Shaping a nanobody against an Actinoplanes AbfB domain

A phenylalanine on one of the target's strands marks this site, in an AbfB domain-containing protein from Actinoplanes. Around it lie prolines, valines and alanines, making a largely nonpolar surface.

Target sequence: MSLSSANAAGRYVTAPGGYVLLTAVGPDDPVAARRQATFQVVAGLNDRTCFSFRSADGRYLRHASWRLRLNPSDGSALFRGDATFCPQAGQPAGSVLLESSNYPGWFLRHRGDELWVDQFDGSPGFRADGSFLVRPALAD

Starting nanobody (VHH): EVKLVESGGGLVQPGGSLRLSCAASGSISSFFSMGWYRQTPGKQRDLVADIFSNGNTNYGDSVKGRFTISRDNTKNTVYLQMNSLKPEDTAVYYCYGLSFSGNQYWGQGTQVTVSS

A model of the two together, with the target as the first chain:
Amino acid sequence: MSLSSANAAGRYVTAPGGYVLLTAVGPDDPVAARRQATFQVVAGLNDRTCFSFRSADGRYLRHASWRLRLNPSDGSALFRGDATFCPQAGQPAGSVLLESSNYPGWFLRHRGDELWVDQFDGSPGFRADGSFLVRPALAD
Amino acid sequence: EVKLVESGGGLVQPGGSLRLSCAASGSISSFFSMGWYRQTPGKQRDLVADIFSNGNTNYGDSVKGRFTISRDNTKNTVYLQMNSLKPEDTAVYYCYGLSFSGNQYWGQGTQVTVSS
């Protein structure tokens, strides 16, 4: 599966290195670029009713110092909490907000092209930046 | 391929109740969310309610407090309990599901008519 921004059309959650970015990715891009936007959803490492996002090479999306990263698990409780996200209804309908499991009230959102976990401030702008669409994988 | 089949629609008087069911041909545990949209002629489908795999729910403003969404994983079924029905609730109600693979599924719709 892949995650696209609900308010920035054609832009996907990608991990070209250790940091996660919101970048334009399309079907004509190289396989490597499309794979950087491709994740497997698994049962949340910290909470089985929530989710973790695993790359093909076994690394996980996780926040650290509030910035979203792609890192291998170190087996710690902190890592499991950082890598677990709990879904809530996004805006528009059919989109999802992703709440941090270890920091309730803090949500994945984009700041321009960067992905951060920030405390929800109640504004429509925050909700728009934090809303993602679950889409088919861009690559195998 | 997963199919969604709605049932429980019909004609009801204002203030009445109906219970909609959406049966999935596959396991609903493969869905990130499931829910209900409704549509009146000439308008877009509006969210009525949805339920996420973690049990969190979301309701449209016009139905909060009157409608309740629930799911039964053992029966692969999602329910919409509609109470205190009003004429403005008259619509075709569609079950939908969003899979973990990112696919959207829609039922064929069931008519709900609220009239005196």

All structures and binding effects here come from computation, and none has been measured. Numbering runs sequentially along each chain, without an antibody scheme. Residues belong to the binder unless marked as the target's. Each variant is built on and compared with the current lead, initially the starting nanobody.

1. What follows from Asn58→Tyr in CDR2, with Ser101→Thr and Asn103→Leu in CDR3? Prediction: the combination is expected to boost binding greatly. Tyr58 keeps the contact with target Ala89 and also reaches Ala93, while Leu103 settles against target Pro136, which asparagine only grazes. Thr101 stays marginal, and Phe32 picks up target Met1. Better nonpolar coverage is a plausible cause, though no single change can be credited. All three carry forward in the new lead.

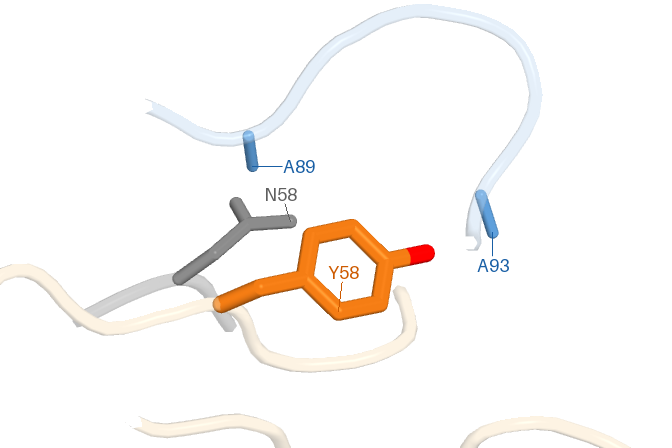
Asn58→Tyr beside target Ala89 and Ala93, with the old side chain gray, the new one orange and target residues blue. The close-ups each come from a single predicted structure, whose polar contacts are dashed; a bond that most other predictions lack is treated as absent in the text.

2. How does Phe32→Leu in CDR1 fare? Prediction: it is modelled to diminish binding. The phenylalanine ring spans target Met1, Val41, Phe51 and Val134, whereas leucine retains only Phe51. Ser53 also loses its hydrogen bond to the backbone of target Thr49. A smaller hydrophobic group apparently cannot cover this patch.

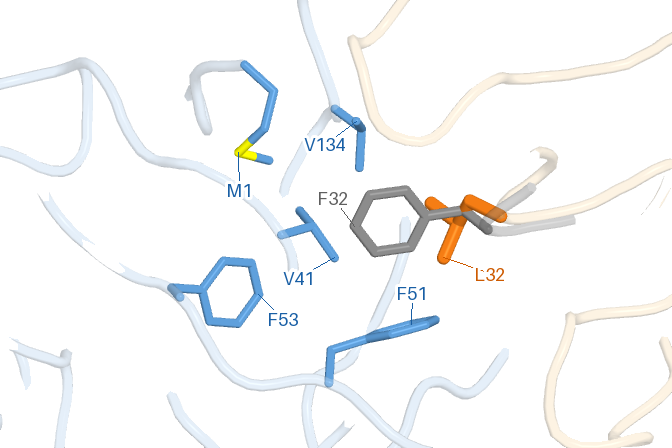
Phe32→Leu with target Met1, Val41, Phe51, Phe53 and Val134.

3. What does Asn56→Phe in CDR2 do? Prediction: computed binding falls sharply, and no reliable complex emerges. Asn56 hydrogen-bonds to the backbone of target Pro87. A phenyl ring has no donor to offer, so the change probably removes a polar anchor.

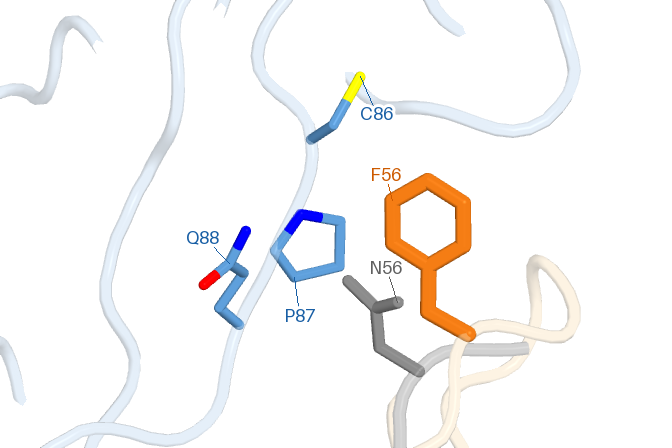
Asn56→Phe with target Cys86, Pro87 and Gln88.

4. What happens with Phe32→Arg, Phe52→His in CDR2 and Gly102→Glu in CDR3? Prediction: the trio is expected to diminish binding greatly, and the nanobody docks differently. Arg32 still touches target Phe51 but leaves Met1, Val41 and Val134 for Thr49 and a hydrogen bond to the Arg48 backbone. His52 keeps target Pro87, loses Gln88 and Ala89, and hydrogen-bonds to the Thr49 backbone. Position 102 remains peripheral. The new polar bonds seem a poor exchange for two phenyl rings.

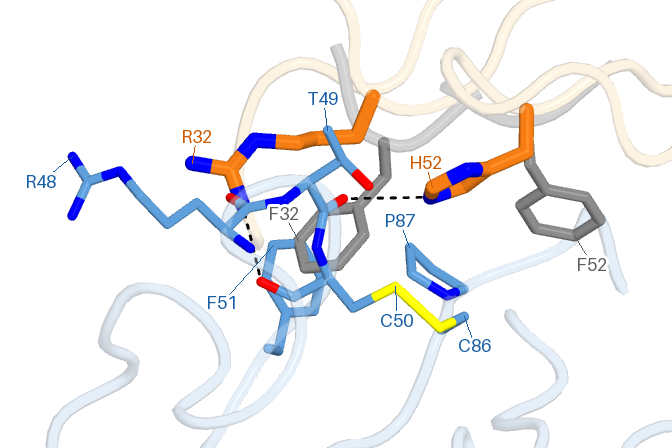
Phe32→Arg and Phe52→His, with the designs superimposed, near target Arg48, Thr49, Phe51 and Pro87.

5. What is the effect of Thr101→Lys? Prediction: the change diminishes modelled binding. Both residues merely brush target Met1 and Arg135 to Ala137, while Phe32 shifts from target Met1 and Val41 to Pro87 and Val96. Positive charge near target Arg135 may be unwelcome, but the contacts give no clear explanation.

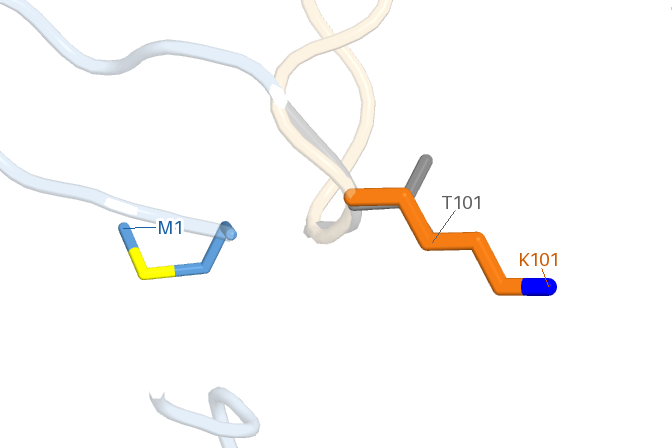
Thr101→Lys beside target Met1.

6. How does Leu98→Phe in CDR3 turn out? Prediction: a steep drop in binding is computed, with no trustworthy placement of the nanobody. Leu98 rests on target Val134 in the lead. The larger, rigid ring probably does not fit that space.

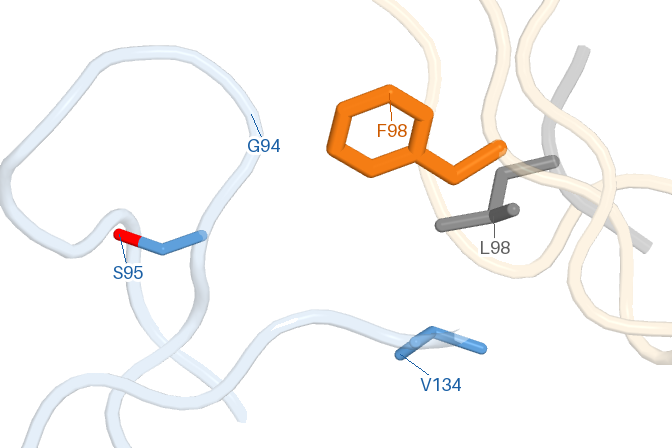
Leu98→Phe with target Gly94, Ser95 and Val134.

7. And Phe100→Trp, also in CDR3? Prediction: this change is expected to diminish binding severely, leaving the pose uncertain. Phe100 lies against target Val41 and Phe51. Tryptophan is also aromatic, which suggests that its extra bulk is the difficulty.

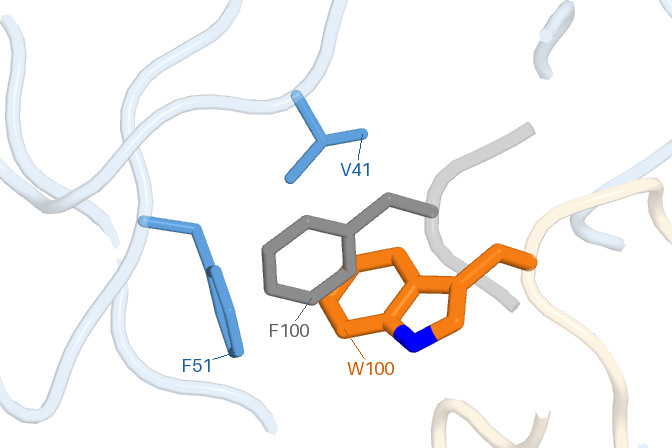
Phe100→Trp with target Val41 and Phe51.

8. What comes of Phe52→Tyr, Leu98→Ile and Phe100→Tyr together? Prediction: modelled binding is greatly diminished, and the complex cannot be placed with confidence. In the lead, Phe52 covers target Pro87 to Ala89, Leu98 meets target Val134, and Phe100 meets target Val41 and Phe51. The added hydroxyls may crowd these contacts or lack partners, but this variant cannot separate the three changes.

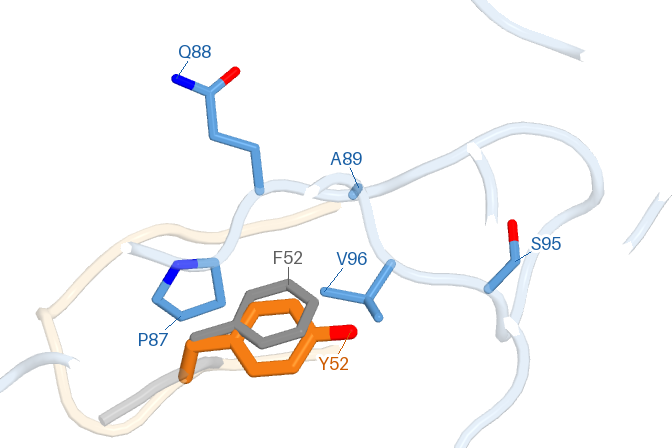
Phe52→Tyr, with the designs superimposed, near target Pro87, Gln88, Ala89 and Val96.

9. What results from Ser53→Val in CDR2 with Thr101→Tyr? Prediction: the pair is computed to diminish binding markedly and yields no dependable pose. Ser53 touches target Phe51 and hydrogen-bonds to the Thr49 backbone, while Thr101 sits at the rim. Valine's branching could disturb its loop, or tyrosine could crowd the rim, and the cause stays unresolved.

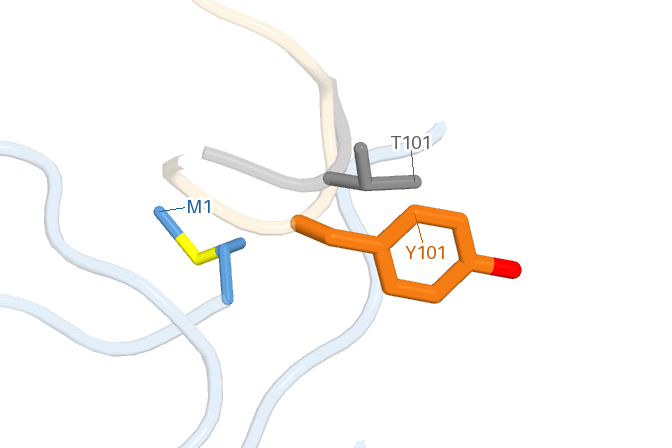
Thr101→Tyr beside target Met1.

10. How do Phe32→Ile, Phe52→Val and, in CDR2, Asn54→Leu fare? Prediction: expected binding drops heavily, with no convincing docked arrangement. The variant removes both rings, along with an asparagine that touches target Thr49 and Pro87 and hydrogen-bonds to the Pro87 backbone. Hydrophobicity alone seems unable to replace their shapes and polar bonding.

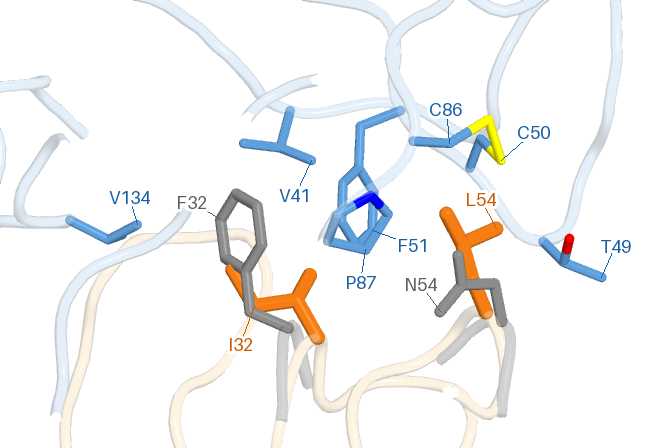
Phe32→Ile and Asn54→Leu, with the designs superimposed, near target Thr49, Phe51, Pro87 and Val134.

11. What does Phe100→Leu do? Prediction: it is modelled to boost binding. Leucine keeps both of the ring's partners, target Val41 and Phe51, although Phe32 lets go of target Met1. Together with the tryptophan result, this suggests a snug space that suits a compact nonpolar group. Leu100 joins the lead.

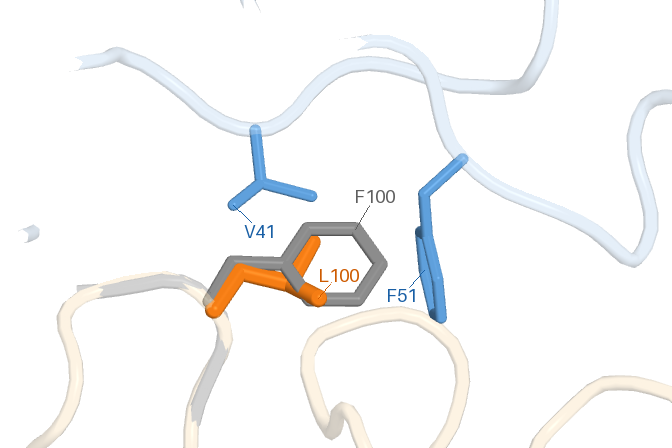
Phe100→Leu with target Val41 and Phe51.

12. What follows from Phe32→Leu and Thr101→Ser, plus Gln104→Glu in CDR3? Prediction: the set diminishes computed binding. Leu32 keeps target Phe51 and Val134 and gains Pro87, but loses Val41 and Phe53. The binder's Ser53 also slips off target Phe51. Position 101 stays marginal and 104 makes no stable contact, so the missing ring is the likeliest cause, as in variant 2.

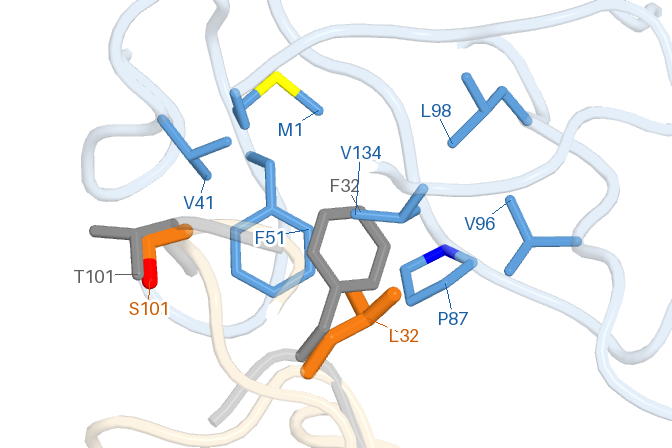
Phe32→Leu and Thr101→Ser with target Met1, Val41, Phe51, Pro87 and Val134.

13. What is the effect of Tyr58→Asp? Prediction: this swap is expected to diminish binding. Aspartate touches target Ala89 but falls short of Ala93, and Asn54 loses a backbone-to-backbone hydrogen bond with target Thr49. A short, charged side chain seems a poor cover for two alanines.

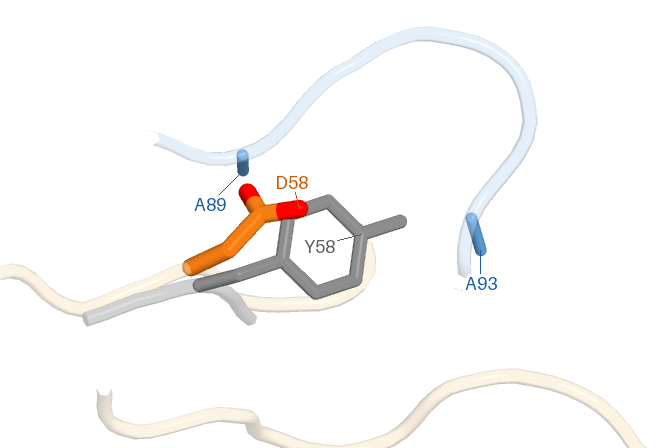
Tyr58→Asp with target Ala89 and Ala93.

14. How does Ser53→Pro with Gln104→Glu turn out? Prediction: the pair boosts modelled binding. Pro53 stays against target Phe51 while giving up serine's hydrogen bond to the Thr49 backbone, which is therefore dispensable here. Glu104, like glutamine, has no lasting target contact. Proline may stiffen CDR2 and suit the aromatic neighbor, though its effect is not isolated. Both changes enter the lead.

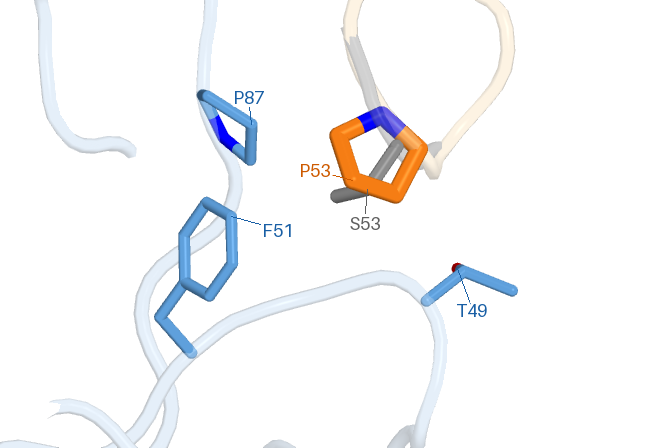
Ser53→Pro with target Thr49, Phe51 and Pro87.

15. What happens when Phe32→Leu is paired with Asn56→Arg? Prediction: binding is computed to diminish. Leu32 holds target Phe51 but loses Val96 and Val134. Arg56 trades the bond to the target's Pro87 backbone for packing and a hydrogen bond with Gln88, plus a salt bridge with target Glu99. Tyr58 loses target Ala93. The new polar contacts apparently do not offset these losses.

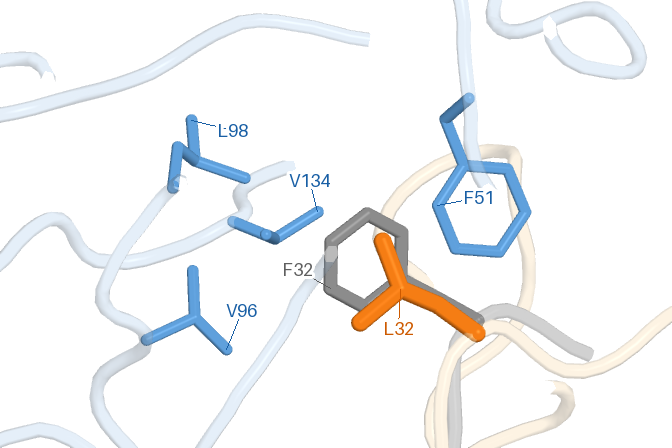
Phe32→Leu with target Phe51, Val96, Leu98 and Val134.

16. What comes of Phe52→Trp, Leu100→Asn and Leu103→Glu? Prediction: they are expected to diminish binding drastically, and no credible pose remains. In the lead, Phe52 fits against target Pro87 to Ala89 and Val96, Leu100 against Val41 and Phe51, and Leu103 against Pro136. Enlarging the first and making the other two polar could each spoil this packing.

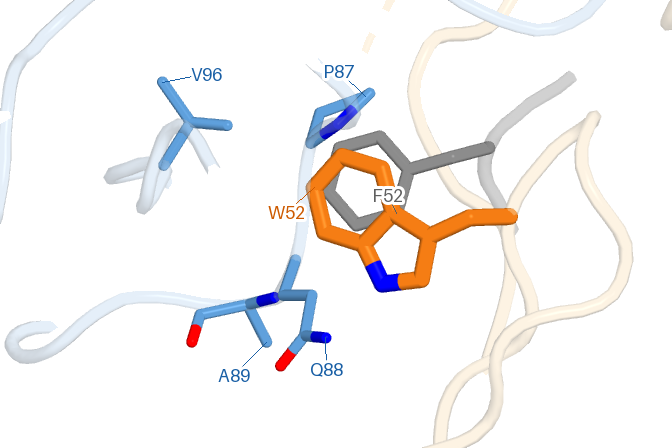
Phe52→Trp with target Pro87, Gln88, Ala89 and Val96.

17. What about Leu98→Ile alone? Prediction: modelled binding is essentially unchanged. Isoleucine matches leucine's size and likewise rests on target Val134. This tolerance points toward the tyrosines as the trouble in variant 8. The lead keeps Leu98.

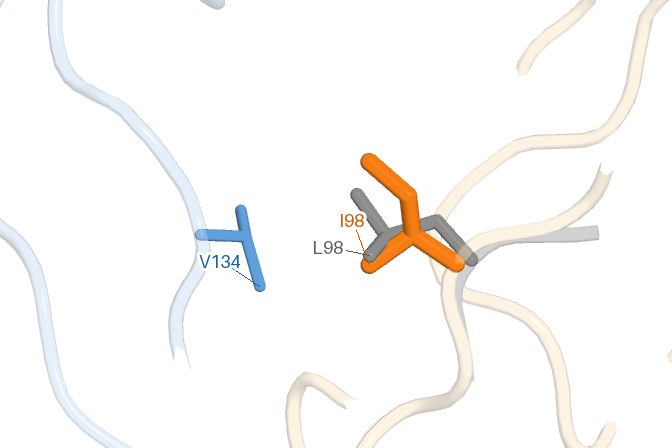
Leu98→Ile beside target Val134.

18. How do Pro53→Ile and Tyr58→Trp fare together? Prediction: a large loss of binding is computed. Ile53 still meets target Phe51, Trp58 still covers target Ala89 and Ala93, and Phe32 gains target Pro87. However, Asn54 loses its backbone-to-backbone bond with target Thr49. A distorted CDR2 is possible, but the contacts hardly explain so large a drop.

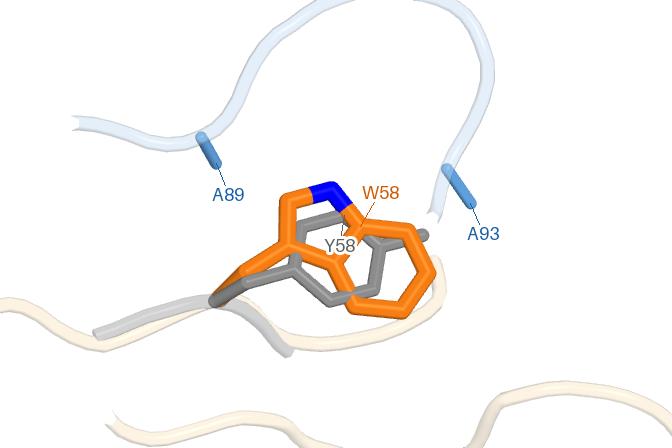
Tyr58→Trp with target Ala89 and Ala93.

The best design overall is variant 14, which carries Ser53→Pro, Asn58→Tyr, Phe100→Leu, Ser101→Thr, Asn103→Leu and Gln104→Glu. It is predicted to bind far better than the starting nanobody, with a confidently modelled interface.

Final sequence: EVKLVESGGGLVQPGGSLRLSCAASGSISSFFSMGWYRQTPGKQRDLVADIFPNGNTYYGDSVKGRFTISRDNTKNTVYLQMNSLKPEDTAVYYCYGLSLTGLEYWGQGTQVTVSS

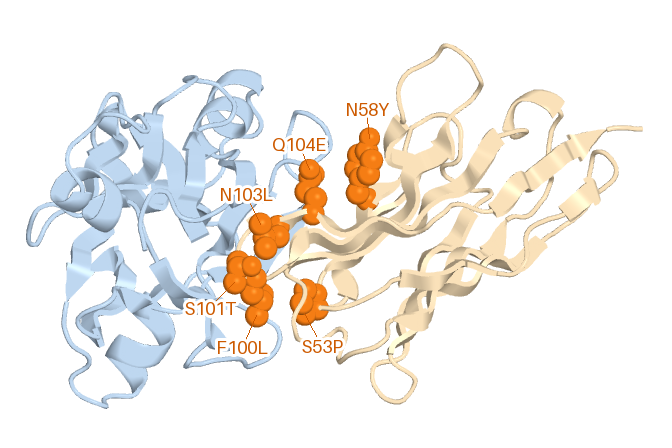
The final complex, with the target pale blue, the binder pale orange and side chains that differ from the start as orange spheres.

The predictions favor closely fitted nonpolar side chains around target Phe51. Binder position 32 does best with phenylalanine, spanning target Phe51, Val96 and Val134. Position 100 prefers leucine against target Val41 and Phe51, and position 98 accepts leucine or isoleucine on target Val134. In CDR2, the favored arrangement puts Phe52 over target Pro87 to Ala89, Pro53 on target Phe51, and Tyr58 across target Ala89 and Ala93. Asn54 and Asn56 supply hydrogen bonds to the target's Pro87 backbone. Framework Leu47 on target Ala93 and Leu103 on target Pro136 complete the edges. Support for positions 52, 53, 54 and 103 comes only from combined changes, and 47 is untested.

The predictions argue against shrinking Phe32, enlarging 98 or 100, replacing Asn56 with phenylalanine, and placing aspartate at 58 or lysine at 101. On this surface, they favor matching size and shape while preserving the asparagines' bonds to the target backbone.